The target is a CopZ zinc binding domain-containing protein.

Here is its sequence: MEKQRAETQPVFKKCPNCGFEWNDRESFLKDPDVEIVGYQVNFIRLSAGYFLFNHSCKGTFSVQAVEFKDLYHGPIFTKRATGQKECPEYCLHQDELRPCPAQCECAYVREILQTIKNRPKRRDSESFSSVHDSTKSQKIS

And here is the starting nanobody, numbered sequentially along its chain: QLQLVESGGGLVQAGGSMRLSCAASRNVILIYMGWHRQAPGKQRELVAKIFSSRIDYADSVKGRFTISRDNTKNTVYLQMNSLKVEDTAVYYCAAISGEDGQHYWGQGTQVTVSS

Computed backbone of the complex, before any changes:
């Protein structure tokens, strides 16, 4: 009787194009070779929608949006604004990444999208702000 | 399970045209559709993909190939014009299903371009 043993753990995601594996969500979200490029809404059940990602291998794949729900801490609306004036119909376009301005059931998913899109990548988290009074011509602003 | 069925492949002379079709076996939303190809001895490569309003092509096929979709038939097409011998490959349809988010591949269709 074994209490605990190391099994092959489920990876968070495997790229269907090249087979690369991300062992956990954080390594996936920080990988500079991964870019969020879209959102597919599920109008029957909004929690079942998918974020779409490109990999540097040229593959495109999805991860369920629910896998990222804990990244959002604000209000979640219970009615859909589709067809109303305040709805810009962003969810009809899979490659639209802007946050939803409406108080809509889908709005929280688009806020998660912003969190993922704007998340520092491993290289981005190491960037340095250099404010320097210098004769080098690269700094204008 | 969802099946993708390619059709339209075959033998064609260089300079000719051919249209490939890929039909889904069920009426589902396809959230990504693409064509890939694999020539003998080479790695599979992306040829064209359609994702919402964005269409991307491999540089080797730009201007000659056109991807399109017909959502009423759950079908994606690849129109191939000005075919070259180097376009000879097995062409695979790929899609992501809106139902389960899984990536599906067709079985492939042979395209052979003769000089």
């Amino acid at each position: 009787m074994e209490k605990q043993r190391a099994e092959t753990q489920p990876v968070f995601k495997k790229c269907p194009n090249c087979g690369f594996e991300w062992n956990d969500r954080e390594s996936f979200l920080k990988d500079p070779d991964v870019e969020i490029v879209g959102y597919q809404v599920n109008f029957i059940r909004l929690s079942a929608g998918y974020f779409l990602f490109n990999h540097s291998c040229k593959g495109t794949f999805s991860v369920q949006a629910v896998e990222f729900k804990d990244l959002y801490h604000g209000p979640i609306f219970t009615k859909r604004a589709t067809g109303q004036k305040e709805c810009p119909e962003y969810c009809l376009h899979q490659d639209e990444l802007r946050p939803c301005p409406a108080q809509c059931e889908c709005a929280y998913v688009r806020e998660i999208l912003q969190t993922i899109k704007n998340r520092p990548k491993r290289r981005d988290s190491e960037s340095f702000s250099s404010v320097h009074d210098s004769t080098k011509s690269q700094k204008i602003s | 399970q969802l099946q993708l069925v390619e059709s339209g492949g075959g033998l064609v002379q260089a300079g000719g045209s051919m249209r490939l079709s890929c039909a889904a076996s069920r009426n589902v939303i396809l959230i990504y559709m693409g064509w890939h190809r694999q020539a003998p001895g080479k790695q599979r490569e992306l040829v064209a993909k359609i994702f919402s309003s964005r269409i991307d092509y491999a540089d080797s096929v730009k201007g000659r190939f056109t991807i399109s979709r017909d959502n009423t038939k759950n079908t994606v097409y690849l129109q191939m014009n000005s075919l070259k011998v180097e376009d000879t490959a097995v062409y695979y349809c790929a899609a992501i299903s809106g139902e389960d988010g899984q990536h599906y591949w067709g079985q492939g269709t042979q395209v052979t371009v003769s000089s």

Every structure and outcome we discuss is a computed prediction, with nothing measured in an assay.

We begin with two substitutions, p.Ile31His in the binder's CDR1 loop and p.Phe51Leu in CDR2. Ile31 rests against the target's Gln40, Tyr50, Leu52 and Gln94, and Phe51 against its Val37 and Leu52. Once the pair is introduced, the predicted interaction weakens, so we keep the starting design. The variant cannot be placed reliably, and we cannot tell which change is responsible.

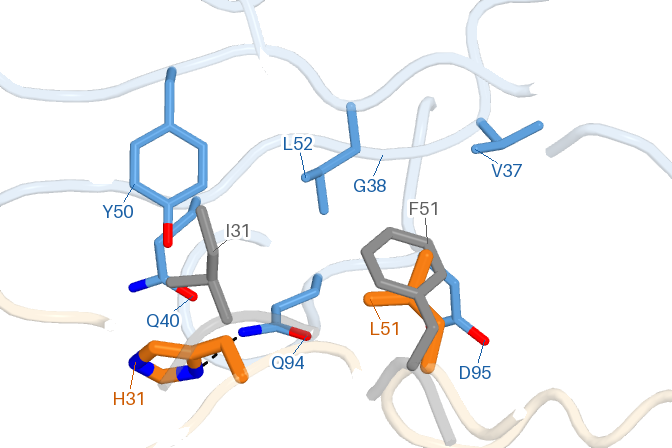
Here are p.Ile31His and p.Phe51Leu, old side chains gray and new ones orange, with target residues including Val37, Gln40 and Leu52 in blue. Here and below, any dashes link polar atoms that lie close in one sampled model; the text goes by what most predictions agree on, which may be fewer bonds.

Next come p.Tyr32Phe in CDR1 and p.Ser52Tyr in CDR2. Tyr32 touches target Thr60, while Ser52 hydrogen-bonds to target Asp95. This variant is predicted to perform worse than the best design so far, and we leave it. Its binding position is uncertain, though a ring may be too bulky to reproduce serine's bond.

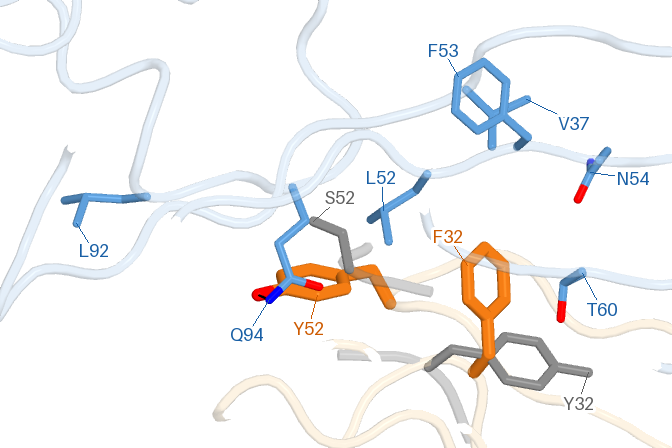
We see p.Tyr32Phe and p.Ser52Tyr with target Leu52, Thr60 and Gln94.

Moving to CDR3, p.Glu99Phe replaces a glutamate that only grazes target Tyr50. The substitution is expected to leave the binder about equally potent, so Glu99 stays. Phenylalanine also just brushes Tyr50, which suggests that this side chain contributes little.

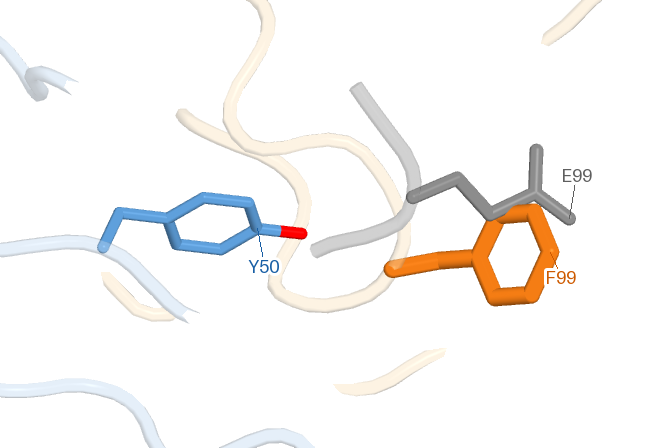
This is p.Glu99Phe beside target Tyr50.

Now take p.Ile31Pro, at the CDR1 isoleucine that meets target Gln40, Tyr50, Leu52 and Gln94. When it is introduced, modelled binding improves, and we carry it forward. Proline keeps only the Gln94 contact, so contacts do not explain the gain. Its ring restricts the backbone and may steady the loop in a useful shape.

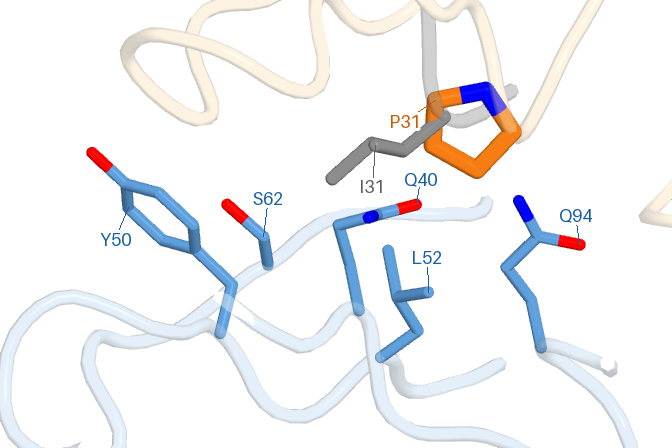
Here p.Ile31Pro appears with target Gln40, Tyr50, Leu52 and Gln94.

With p.Asp100Lys, we reverse the charge of a CDR3 residue whose backbone hydrogen-bonds to target Tyr50. The resulting predicted affinity is severely compromised, and we keep aspartate. No dependable complex emerges. Although the bond comes from the backbone, aspartate's short side chain may help shape the turn that presents it.

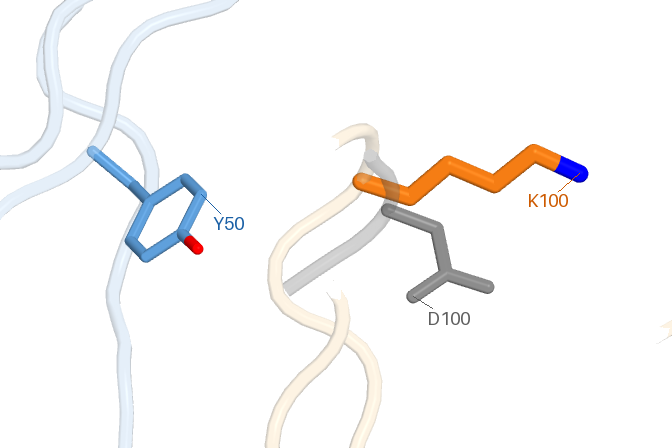
We see p.Asp100Lys with target Tyr50.

Next door, p.Gly101Tyr puts a ring on a glycine whose backbone hydrogen-bonds to target Ser62. Once it is in place, the computed interaction weakens sharply, so glycine stays. We have no trustworthy view of the new contacts, but the loop may need glycine's flexibility or small size here.

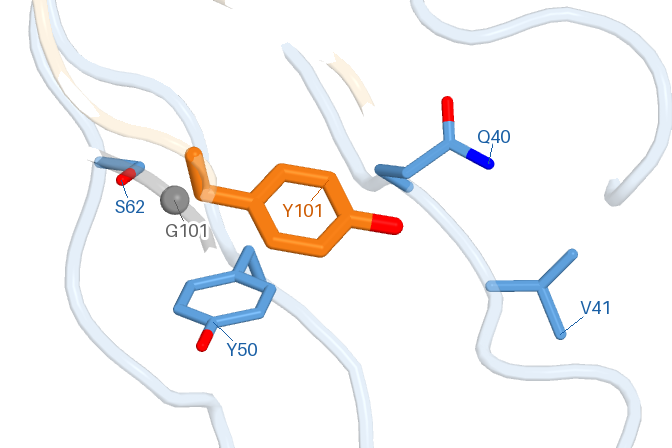
This is p.Gly101Tyr with target Gln40, Val41, Tyr50 and Ser62.

Back in CDR2, p.Phe51Tyr adds a hydroxyl to a ring that now lies against target Val37, Gly38, Leu52, Gln94 and Asp95. The variant fares worse in prediction than the best design so far and is dropped. Tyrosine keeps Val37 and hydrogen-bonds to target Asn54, but gives up the other contacts, and binder Pro31 loses target Gln94. The new bond probably cannot repay the lost packing.

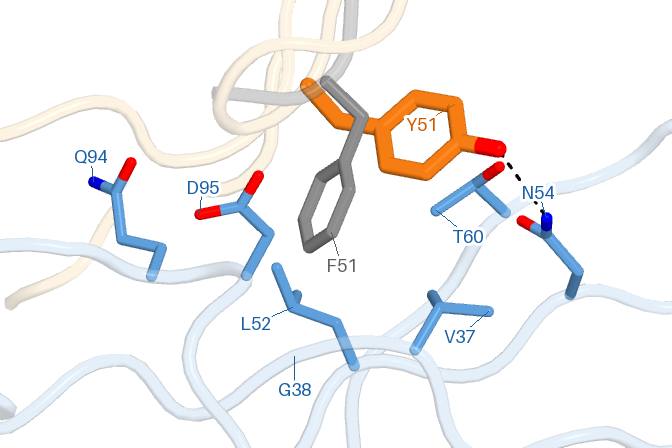
Here p.Phe51Tyr appears with target Val37, Leu52 and Asn54.

Our next step pairs p.Ile29Phe in CDR1 with p.Asp100Phe in CDR3. Ile29 skims target Gln40 and Gln94, and Asp100 has its backbone bond to target Tyr50. Together they are expected to make the binder less potent, and neither is kept. The binder sits differently, with Phe29 against target Ile44 and the Phe100 backbone bonded to target Gln40. Either ring might drive that shift.

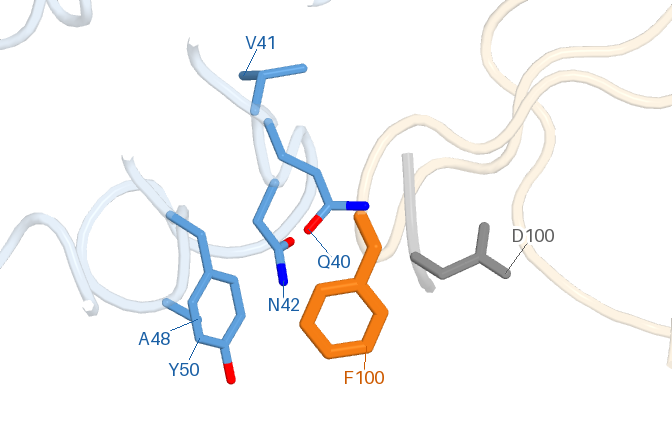
We see p.Asp100Phe with target Gln40 and Tyr50, the old binder laid onto the new pose.

Consider p.Tyr32Thr in CDR1 with p.Ile96Trp in CDR3. Both original residues touch target Thr60, and Ile96 also meets target Leu52 and Phe61. When these enter the best design so far, predicted binding declines steeply, and we discard them. The complex is poorly defined. Tryptophan may crowd the target's strands, or threonine may leave a gap.

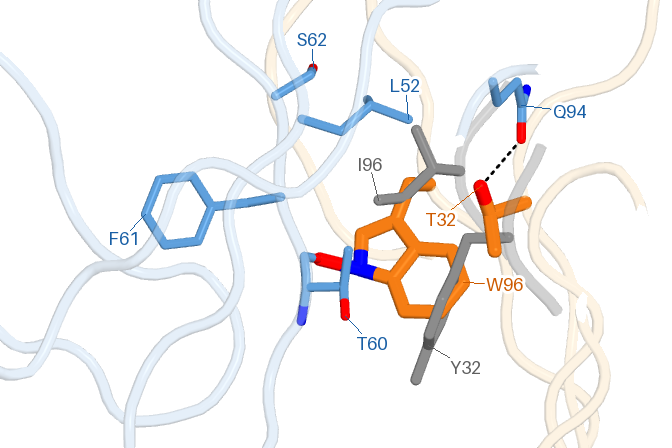
Here are p.Tyr32Thr and p.Ile96Trp with target Leu52, Thr60 and Phe61.

The substitution p.Ser52Thr adds a methyl group to the CDR2 serine, which now hydrogen-bonds to target Gln94 and Asp95. It gives a reduced computed affinity, so serine stays. Threonine touches both residues but bonds only to Asp95. Perhaps the extra bulk hinders the hydroxyl's placement against this target loop.

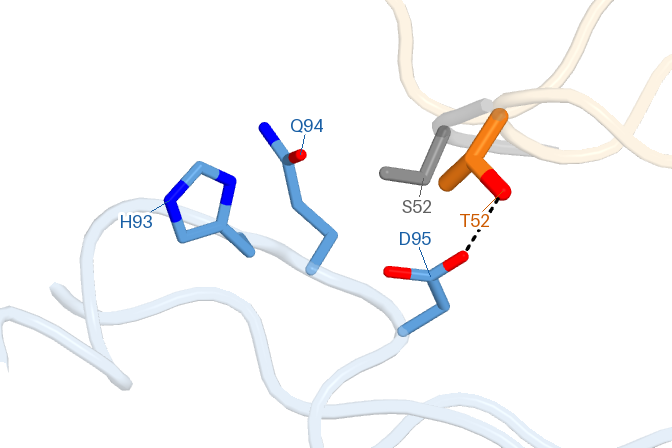
This is p.Ser52Thr with target His93, Gln94 and Asp95.

In CDR3, we combine p.Gly98Leu and p.His103Phe. Gly98 lies at the fringe of target Gln40 and Tyr50, while His103 leans on target Pro16 and hydrogen-bonds to the backbone of target Thr60. Once both are introduced, the modelled interaction weakens greatly, and we set them aside. No convincing arrangement is found. Phenylalanine's side chain cannot make histidine's bond, though leucine could also distort the loop.

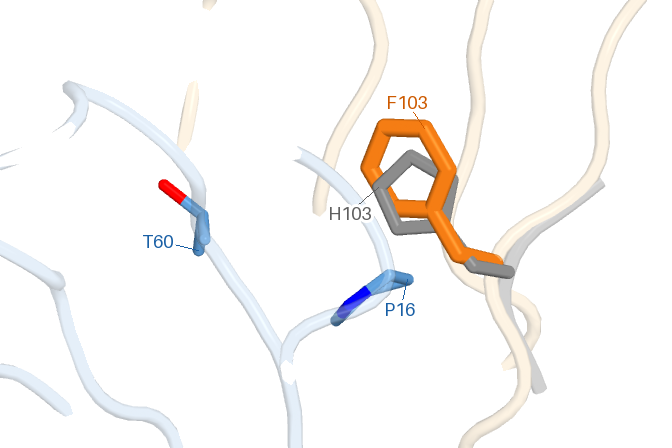
We see p.His103Phe with target Pro16 and Thr60, the variant laid onto the earlier design's pose.

Now we pair p.Ser53Thr in CDR2 with p.His103Asn in CDR3. Ser53 scarcely reaches target Asp95, and His103 contacts target Pro16 and the Thr60 backbone. This variant is predicted to perform far better than the best design so far, and both substitutions go forward.

Thr53 hydrogen-bonds to Asp95, while Asn103 keeps histidine's contacts and adds target Phe61. Binder Lys49 loses its bonds to target Lys58 and Thr60. A firmer hold on the aspartate and a compact amide beside the strand may outweigh that loss, but we cannot divide the credit.

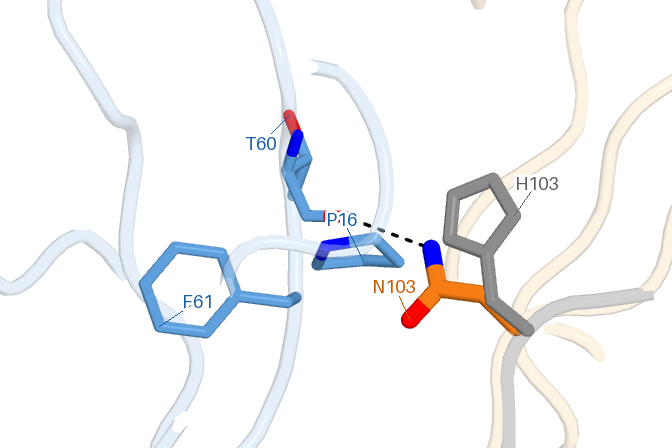
Here p.His103Asn appears with target Pro16, Thr60 and Phe61.

Next are p.Phe51Tyr in CDR2 and p.Asn103Arg in CDR3. Phe51 occupies the patch around target Val37 and Leu52, and Asn103 engages target Pro16, Thr60 and Phe61. The pair is expected to render the binder much less potent, and we drop it. The binder relocates, with Tyr51 against target Phe43, Thr82, Glu89 and Leu92, and Arg103 bonded to that leucine's backbone. The larger side chains may fit the original site poorly.

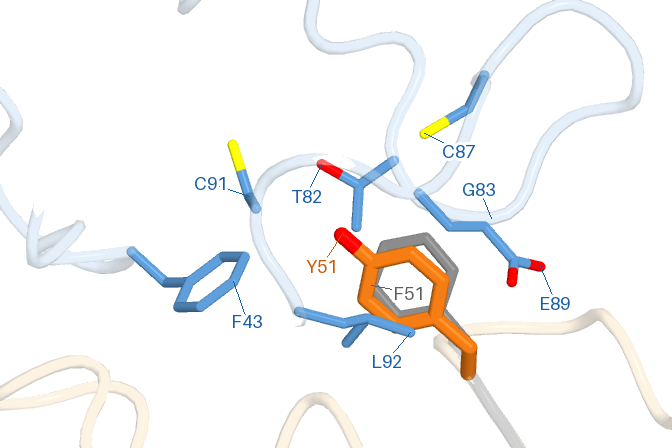
This is p.Phe51Tyr with target Phe43, Thr82, Glu89 and Leu92, the old binder laid onto the new pose.

Take p.Ser52Lys in CDR2 with p.Asp100Trp in CDR3. Ser52 bonds to target Gln94 and Asp95, and the Asp100 backbone to target Tyr50. With both changed, computed binding falls sharply, so neither is retained. The binder's placement is unresolved, but the result fits a preference for short polar residues at both positions.

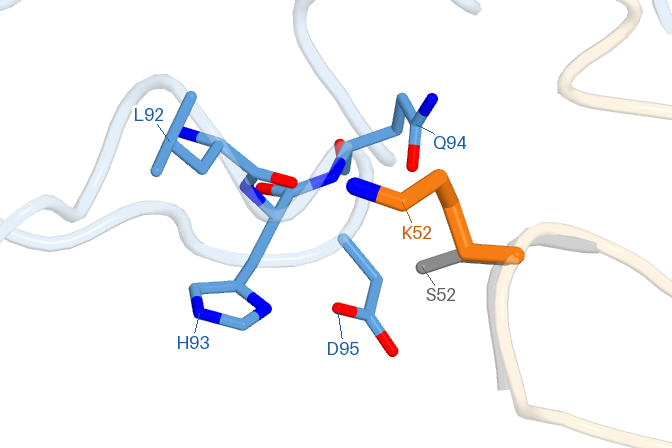
We see p.Ser52Lys with target Gln94 and Asp95, the variant laid onto the earlier design's pose.

The pair p.Gly98Glu and p.Asp100Glu alters CDR3, where Gly98 grazes target Gln40 and Tyr50 and the Asp100 backbone bonds to that tyrosine. Predicted affinity is badly compromised, and we discard the pair. No reliable contacts can be read. Keeping the negative charge at position 100 does not protect this variant, perhaps because loop shape matters more.

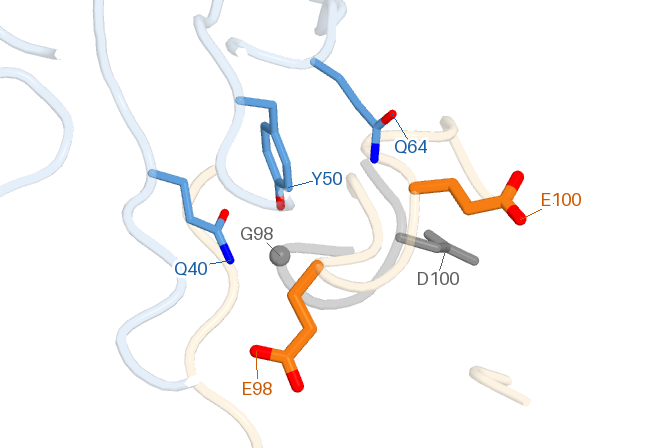
Here are p.Gly98Glu and p.Asp100Glu with target Gln40, Tyr50 and Gln64.

Within CDR2, we combine p.Phe51Ile and p.Ser52Tyr. Both original residues contact target Gln94 and Asp95, and Phe51 also covers target Val37, Gly38 and Leu52. Once they are replaced, the predicted interaction weakens, and the pair is not kept. Ile51 touches target Val37 and Thr60, while Tyr52 hydrogen-bonds to target Tyr39 and Gln40. Binder Arg54 loses its salt bridge to Asp95, so a looser overall hold on that target loop may be the cost.

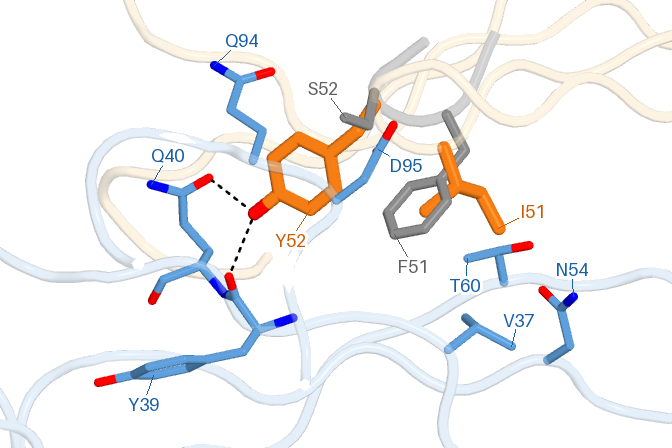
We see p.Phe51Ile and p.Ser52Tyr with target Val37, Tyr39, Gln40 and Asp95.

Now take p.Phe51Ile alone, replacing the ring that meets target Val37, Gly38, Leu52, Gln94 and Asp95. The variant is predicted to outperform the best design so far, and we keep it. Isoleucine retains all those contacts except Gly38. Binder Pro31 gains target Gln40 and Leu52, and binder Lys49 bonds to target Asn54, although some contacts go, including Arg54's salt bridge to target Asp95. A compact, branched side chain may let its neighbors settle closer. This also points to Tyr52 as the liability in the previous step.

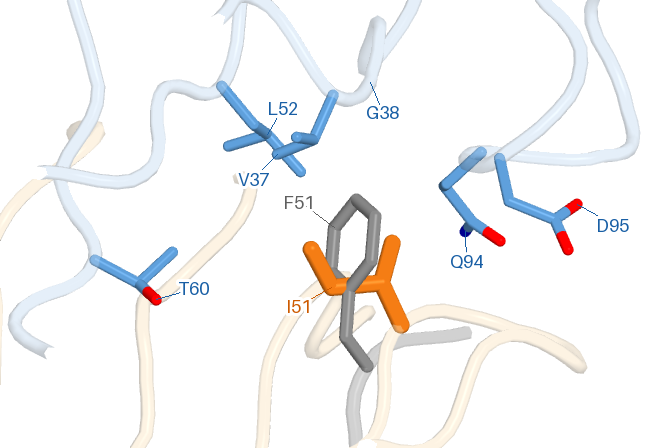
This is p.Phe51Ile with target Val37, Leu52, Gln94 and Asp95.

The best design overall carries p.Ile31Pro, p.Phe51Ile, p.Ser53Thr and p.His103Asn. It has a confidently modelled interface and is predicted to bind far better than the start.

Here is its sequence: QLQLVESGGGLVQAGGSMRLSCAASRNVILPYMGWHRQAPGKQRELVAKIISTRIDYADSVKGRFTISRDNTKNTVYLQMNSLKVEDTAVYYCAAISGEDGQNYWGQGTQVTVSS

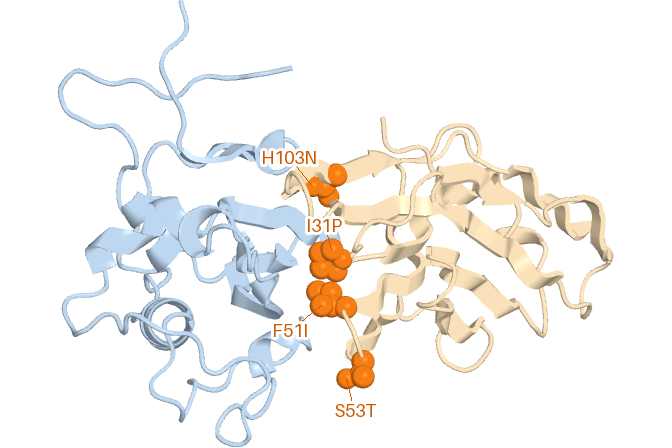
The whole final complex shows the target in pale blue and the binder in pale orange, with side chains that differ from the start as orange spheres.

So what does this target want? Over its strand surface around Val37, Gln40, Leu52 and Phe61, the predictions favor compact nonpolar binder residues: Pro31, Ile51 and Ile96, with Tyr32 alongside on target Thr60. At target Asp95 they favor small hydroxyl side chains, the binder's Ser52 and Thr53. Nearby, binder Arg54 forms a salt bridge with target Glu35, and binder Lys49 bonds to target Asn54 and Thr60.

In CDR3, they favor keeping Asp100 and Gly101, whose backbones bond to target Tyr50 and Ser62, and a modest polar residue such as Asn103 against the target's Thr60 backbone. They argue against tyrosine at binder position 51, anything larger than serine at 52, and added bulk at 100 or 101. Larger residues at 96, 98 and 103 also look unfavorable, though we have seen those only in paired substitutions.